User: The target is a bacterial acetyltransferase of the GNAT family, and the binder is a nanobody.

Target sequence: MIRNVLNGKEAYAVCLKEDGKAIGAIELKLNGHTDMTDQDDECEMGYWLGKPFWGRGIMPEAVKEMLRHAFEDCGMRKVWISYYEGNIKSKRVQEKCGFKYQWKTQDVDVPLMHEKRTGNVSLMTREDWLSGK

Starting nanobody: QVQLQESGGGLVQAGGSLRLSCTTSGRTSDIFVLSWFRQAPGEEREFVGAILVRVGITYYADSVKGRFTISRDNAKNTFYLQMNSLKTEDTAVYYCAATGPSSSNGDDDYEYWGQGTQVTVSS

The two are predicted to dock like this:
Amino acid sequence: MIRNVLNGKEAYAVCLKEDGKAIGAIELKLNGHTDMTDQDDECEMGYWLGKPFWGRGIMPEAVKEMLRHAFEDCGMRKVWISYYEGNIKSKRVQEKCGFKYQWKTQDVDVPLMHEKRTGNVSLMTREDWLSGK
Amino acid sequence: QVQLQESGGGLVQAGGSLRLSCTTSGRTSDIFVLSWFRQAPGEEREFVGAILVRVGITYYADSVKGRFTISRDNAKNTFYLQMNSLKTEDTAVYYCAATGPSSSNGDDDYEYWGQGTQVTVSS
Repeated sequence: MIRNVLNGKEAYAVCLKEDGKAIGAIELKLNGHTDMTDQDDECEMGYWLGKPFWGRGIMPEAVKEMLRHAFEDCGMRKVWISYYEGNIKSKRVQEKCGFKYQWKTQDVDVPLMHEKRTGNVSLMTREDWLSGK
Repeated sequence: QVQLQESGGGLVQAGGSLRLSCTTSGRTSDIFVLSWFRQAPGEEREFVGAILVRVGITYYADSVKGRFTISRDNAKNTFYLQMNSLKTEDTAVYYCAATGPSSSNGDDDYEYWGQGTQVTVSS
């Protein structure tokens, strides 16, 4: 399984190496674009992957490259990330990449799904990144 | 902080075309992915397609690939679903939904939903 990250801005396409097909995206939400932090040296990461491509190790690989970019190229000290409760695949991606769980957020009402959702917030620090390379 | 409103639904004959609109308001810069879903009576909600807003990439379910196209107004307030070569099985309520990057992993965990617009395809 092979992929490329296409550089453009703070958001990048996740593409299959074999044919260049775009199957998802990943981005860093820098200061002024996230409610997670107001610090200039902290950011939030988000991603999306098309459902047929889940379970192939694609997103952990992309997340690790974006962590390298955040810490080495952008000078970040902390990268924040989250997932909704019950989202087992996102939980696994974040654990595989070394994010440490922090806390849960308030329940969010999602009427069309007839459910409430709790967010789970995790963190990767530069110190943890450097110690685990 | 993002509001979504679908419009453009209606009755159309099989083989025809229809364009749906999803008008966005509020903090629209928070939208990372905008997607279309549909739900027929007695069926589970079905993914139709997505646009990855920041990179301009579109992704479609196999059932609509080649027939449906997602696009965006240059003013960034409206997304469209162009539906061509419509079939009776496309009959459903169509929803637009959006998520920010903090809702990551590309599954059904969308934060913002419109109220839906009915599309009926007659034979």

How does this design sit on the target?

Model: Nanobody residues V33, F47, A50, L52 and Y59 gather around target W48, and Y110 hydrogen-bonds to it. F32 in CDR1 lies against target A25, I26, E27 and Y47, while R54 in CDR2 forms a salt bridge with target E27. CDR3 makes hydrogen bonds with target residues including Y47, Y84 and N87.

Numbering is sequential along each chain, with no antibody scheme. All structures and outcomes here are computed, and none is confirmed by experiment. Each variant is compared with the baseline, the best design so far.

User: What does S103F in CDR3 do?

Model: Predicted binding is essentially unchanged. The serine only grazes target Y84, whereas phenylalanine rests against it. Meanwhile, nanobody Y95 loses contact with target L112, which may offset the gain. The starting design remains the baseline.

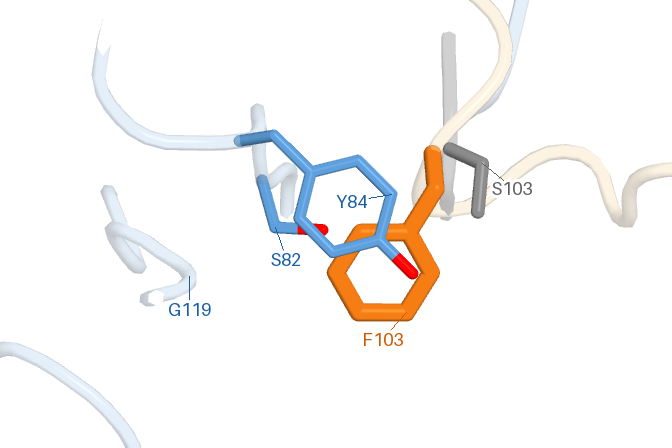
S103F is shown near target S82, Y84 and G119, with the old side chain gray, the new one orange and target residues blue. The close-ups each come from a single predicted structure, whose polar contacts are dashed; the text goes by what most predictions agree on, which may be fewer bonds.

User: What about V55F in CDR2 with E111V in CDR3?

Model: The pair leaves predicted binding about the same and is not kept. Phenylalanine retains valine's contacts with target A11 and Y12 and adds N4, A13 and A25. Valine at 111 still touches target Y84 but cannot make glutamate's hydrogen bond to it. Gains and losses may cancel, though neither replacement is isolated here.

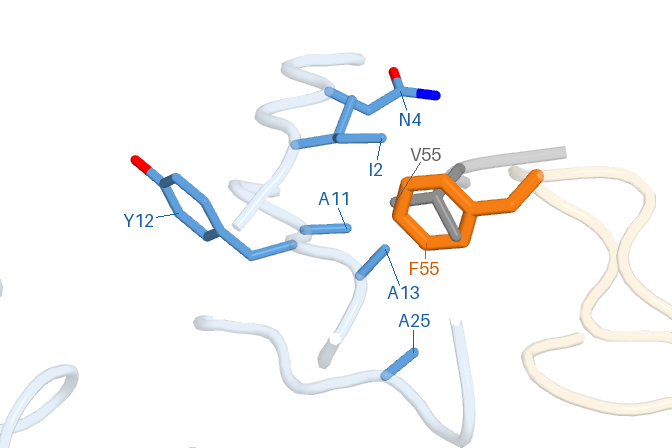
V55F is shown with target N4, A11, Y12, A13 and A25.

User: And S102G with D108L, both in CDR3?

Model: There is no appreciable change in predicted binding, so the baseline stands. Position 102 keeps its backbone hydrogen bond to target E44 and loses the one to S82, while 108 keeps its backbone bond to target R117. Backbone bonds need no particular side chain, which may explain the tolerance.

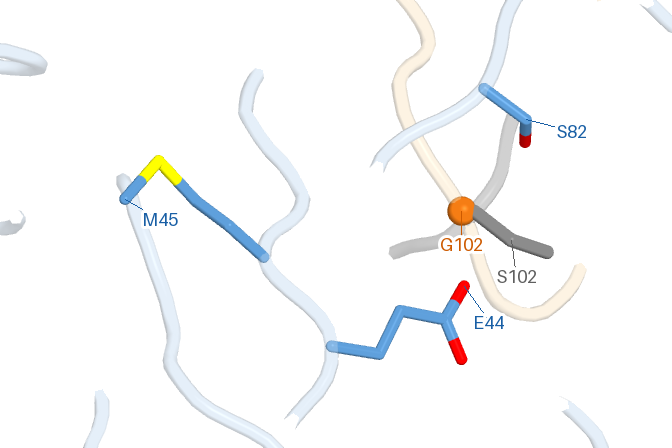
S102G appears beside target E44, M45 and S82.

User: How does V55W fare alongside G106I in CDR3?

Model: Predicted binding is reduced, and both are dropped. In the baseline, V55 touches target A11 and Y12, and G106 skims target W48, L49 and W54. The variant cannot be placed reliably on the target, so its contacts are unknown. Added bulk at either position could be responsible.

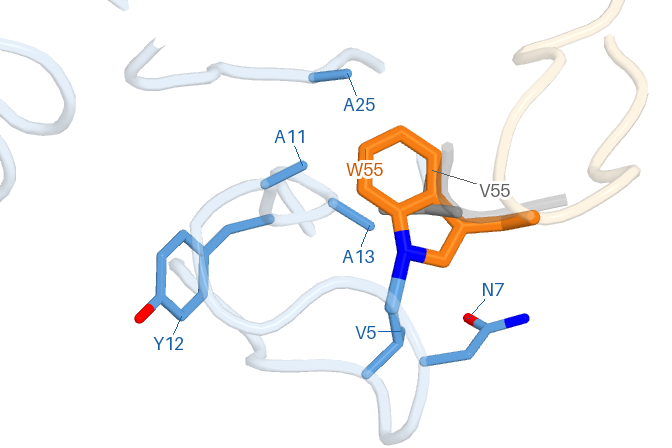
V55W is drawn with target A11, Y12, A13 and A25.

User: What happens with L52F in CDR2 and D107E in CDR3?

Model: Together they improve predicted binding. Phenylalanine keeps leucine's contacts with target G24, A25 and W48 and extends to I23. Aspartate at 107 only brushes target W54, whereas the longer glutamate lies against target K51. A broad ring plausibly suits the surface beside the tryptophan, and an acid suits a neighboring lysine, but the credit cannot be divided. Both enter the baseline.

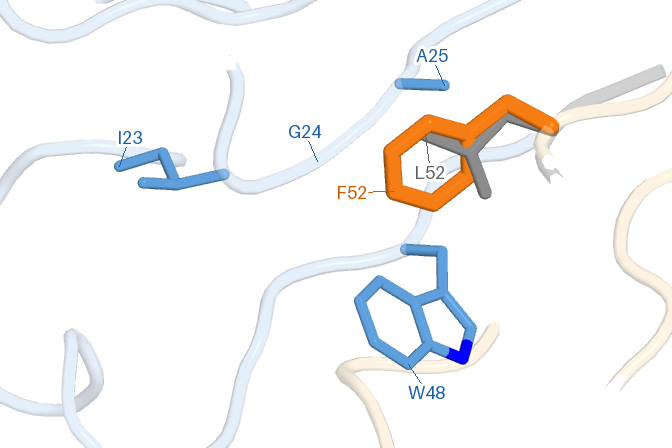
L52F is shown among target I23, G24, A25 and W48.

User: What does D109W in CDR3 do?

Model: Predicted binding holds level. Aspartate hydrogen-bonds to target N87 and forms a salt bridge with R117. Tryptophan instead spreads over target Y84, G86, N87 and R117, with a backbone hydrogen bond to R117. Wider surface contact seems to make up for the lost polar interactions without surpassing them, and D109 stays.

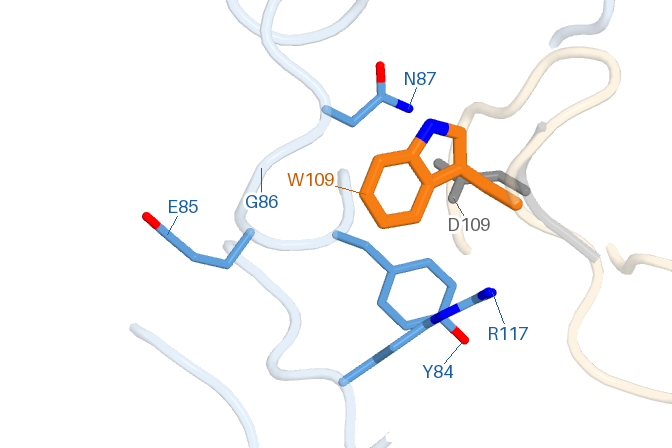
D109W appears with target Y84, G86, N87 and R117.

User: How about F32Y in CDR1 with D108L?

Model: Predicted binding is sharply reduced, and neither is kept. Baseline F32 nestles against target A25, I26, E27, G46 and Y47, while D108 has only glancing contact with target K51, W54 and R117. No dependable arrangement emerges for the variant. The earlier tolerance of D108L suggests that tyrosine's hydroxyl fits poorly here, but that comparison involves another baseline and partner replacement.

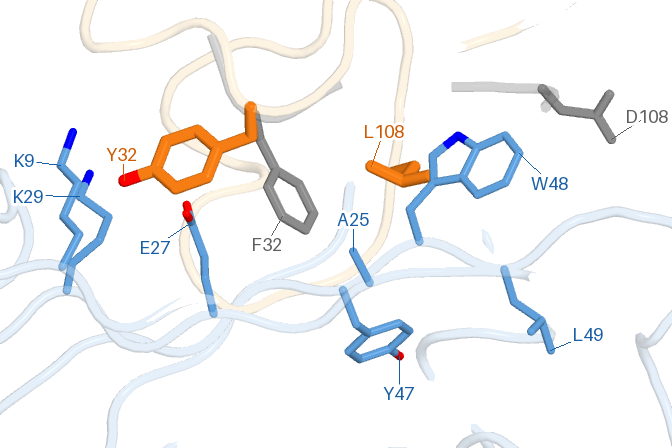
F32Y and D108L are laid onto the earlier design's pose, near target A25, E27, Y47 and W48.

User: And V55I alone?

Model: This improves predicted binding, and I55 joins the baseline. Valine contacts target A11 and Y12, while isoleucine contacts A11 and A13. Its extra carbon may fill the space over these small, nonpolar alanines more snugly.

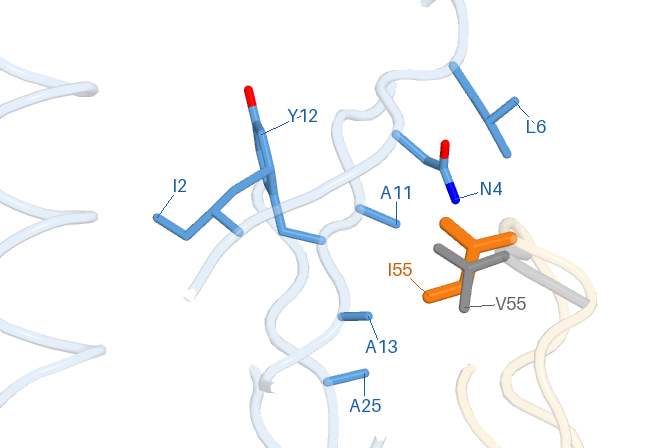
V55I is drawn beside target A11, Y12 and A13.

User: What comes of R54H with G106W?

Model: Predicted binding is about unchanged, so neither carries forward. Histidine trades arginine's salt bridge with target E27 for a hydrogen bond, and removes a close approach to the like charge of target K9. Where glycine hardly reaches target W48 and L49, tryptophan meets Y47, L49, W54, K89, S90 and V93 and hydrogen-bonds to N87. The contacts do not show why so much added surface brings no net gain.

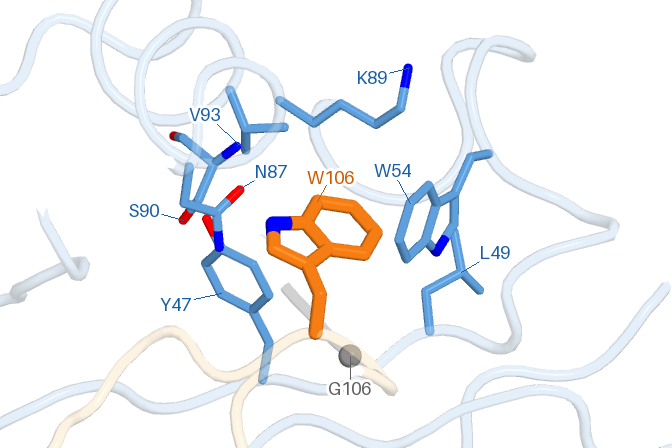
G106W is shown with target Y47, L49, W54, N87, K89, S90 and V93.

User: What about S104I with G106R, both in CDR3?

Model: This variant reduces predicted binding and is set aside. S104 lightly touches target Y47 and N87, whereas isoleucine leans on Y84. Arginine replaces glycine's faint contacts with firmer ones to target W54 and N87. These contacts do not explain the loss, and size at 106 alone is an unlikely cause, since the variant with tryptophan there holds level.

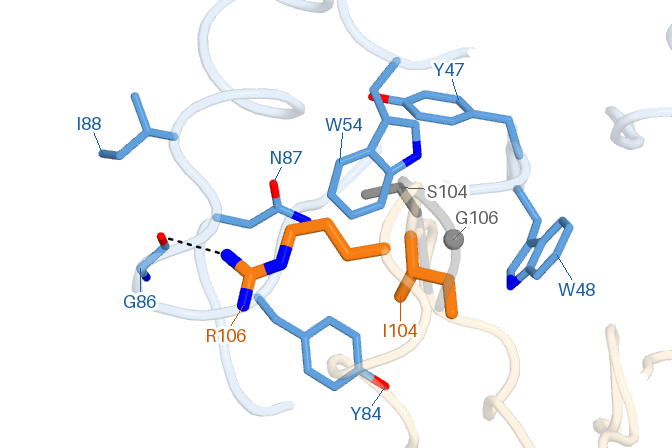
S104I and G106R appear with target Y47, W54, Y84 and N87.

User: How does I55L fare with P101F in CDR3?

Model: Predicted binding is improved, and both pass into the baseline. Leucine keeps target A11 and A13 and regains Y12. Proline at 101 contacts only target K29, but phenylalanine lies across E27, K29, E44, M45 and G46, and its backbone hydrogen-bonds to target S82. Nearby, nanobody S103 gains contact with target Y84, and S104 a backbone hydrogen bond to target S90. The ring may fill space that proline leaves open, though either replacement could drive the gain.

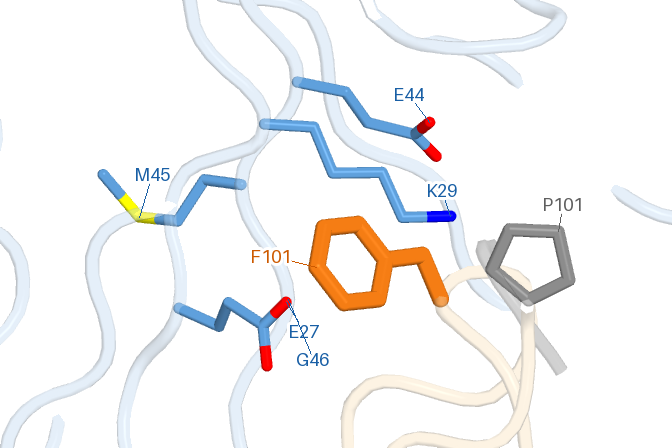
P101F is drawn among target E27, K29, E44, M45 and G46.

User: What do F52L and L55F do together?

Model: They greatly reduce predicted binding, so the baseline stands. F52 contacts target G24, A25 and W48, and L55 contacts target A11, Y12 and A13, but the variant's placement is too uncertain to compare. Swapping ring and branched chain may spoil the fit of CDR2. Context seems to matter, because L52 and F55 coexist without a net penalty in the V55F and E111V variant.

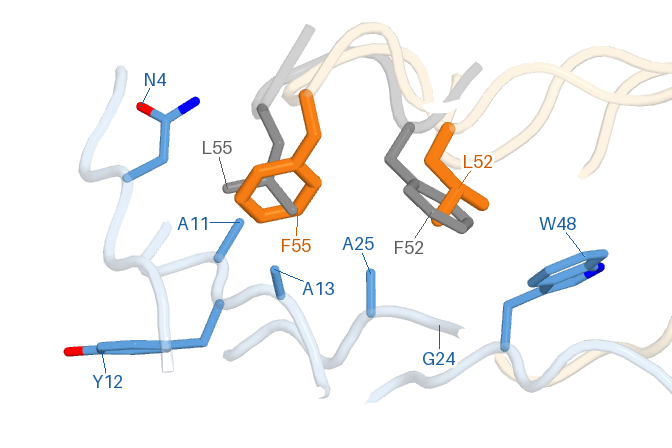
L55F and F52L are shown with target A11, Y12, A13, G24, A25 and W48.

User: And N105G in CDR3?

Model: Predicted binding stays much the same. Asparagine makes a backbone-to-backbone hydrogen bond with target Y47 and also bonds to N87. Glycine retains only slight contact there, and nanobody D109 loses its salt bridge with target R117. Why these losses cost so little is unclear. N105 is retained.

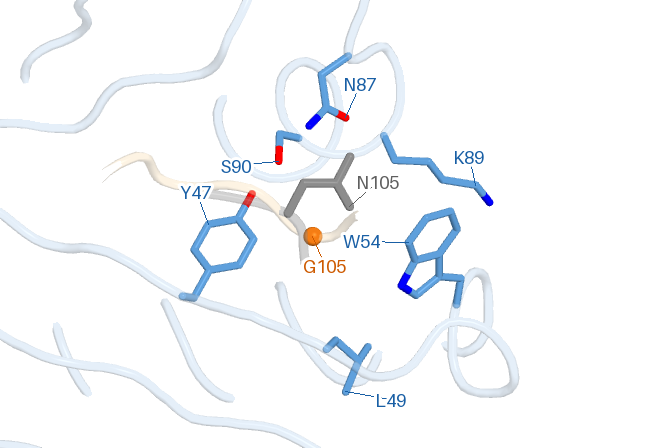
N105G appears near target Y47, L49, W54, N87 and S90.

User: What does S102G do by itself?

Model: It reduces predicted binding and is not adopted. In this baseline, serine hydrogen-bonds to target Y84. Glycine gives up that bond and makes backbone bonds to target E44 and S82, while nanobody S103 loses contact with target Y84 and S104 its bond to target S82. The starting serine lacks the Y84 bond, which may be why S102G is tolerated there alongside D108L.

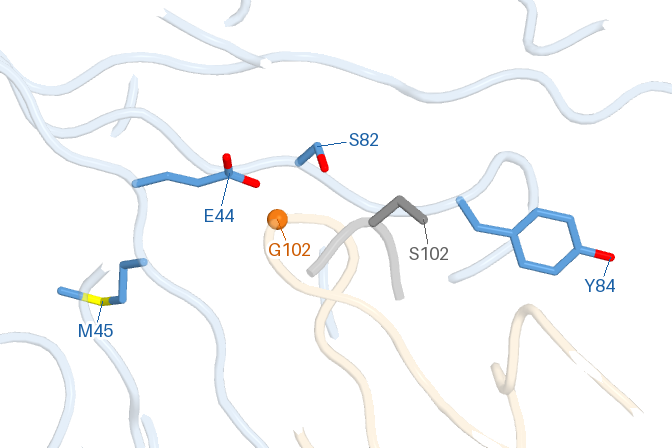
S102G is drawn with target E44, M45, S82 and Y84.

User: And L55F by itself?

Model: Predicted binding is reduced, so leucine stays. Phenylalanine keeps target A11 and Y12 but loses A13, and nanobody S104 loses its backbone bond to target S90. A branched chain appears to follow this patch better than a rigid ring. The loss is smaller than with F52L added, suggesting that F52 matters too.

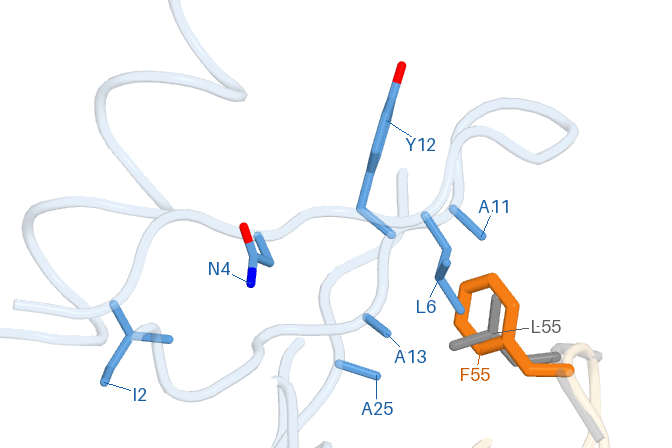
L55F is shown beside target A11, Y12 and A13.

User: What about I57L in CDR2?

Model: Predicted binding is effectively unchanged, and I57 stays. Isoleucine only skirts target I2, A13 and A22, while leucine settles against A22. This position seems peripheral enough to accept either shape.

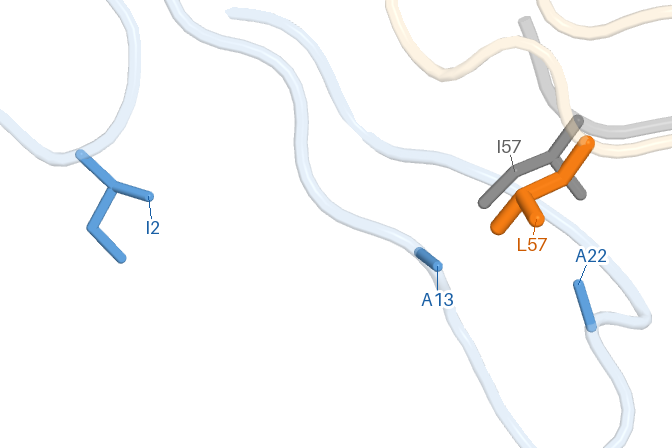
I57L appears with target I2, A13 and A22.

User: Which design is best overall?

Model: It carries L52F, V55L, P101F and D107E relative to the start. Its predicted binding is greatly improved, although confidence in the modelled interface is moderate.

Final nanobody: QVQLQESGGGLVQAGGSLRLSCTTSGRTSDIFVLSWFRQAPGEEREFVGAIFVRLGITYYADSVKGRFTISRDNAKNTFYLQMNSLKTEDTAVYYCAATGFSSSNGEDDYEYWGQGTQVTVSS

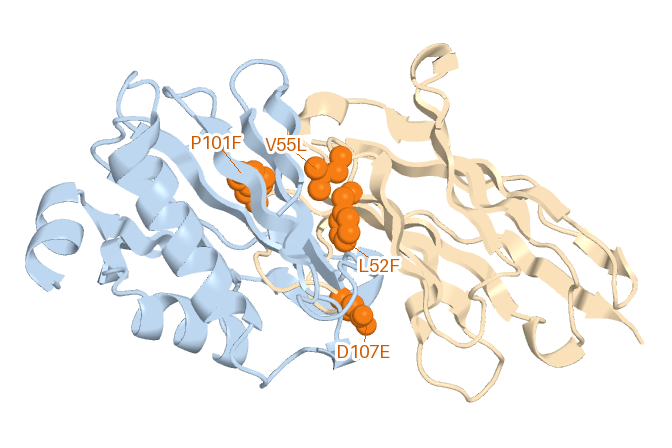
The whole final complex is shown with the target pale blue, the nanobody pale orange and side chains that differ from the start as orange spheres.

User: What does this target want from a binder?

Model: The predictions favor a nonpolar, largely aromatic cluster around target W48, supplied by nanobody F32, V33, F47, A50, F52 and Y59. At nanobody position 55 they favor a medium, branched side chain over target A11 and A13, with V55I the only replacement that improves predicted binding alone. The best design also places F101 across target E27, K29 and E44 to G46, and E107 beside target K51, though each arrives as part of a pair. In that setting, nanobody S102 is favored over glycine, probably for its hydrogen bond to target Y84.

The predictions argue against aromatic rings at nanobody position 55, especially when F52 also reverts to leucine, and against F32Y with D108L or S104I with G106R. Variants with large rings at 103, 106 or 109 add contact without predicted benefit, so where a side chain fits seems to matter more than how much surface it covers.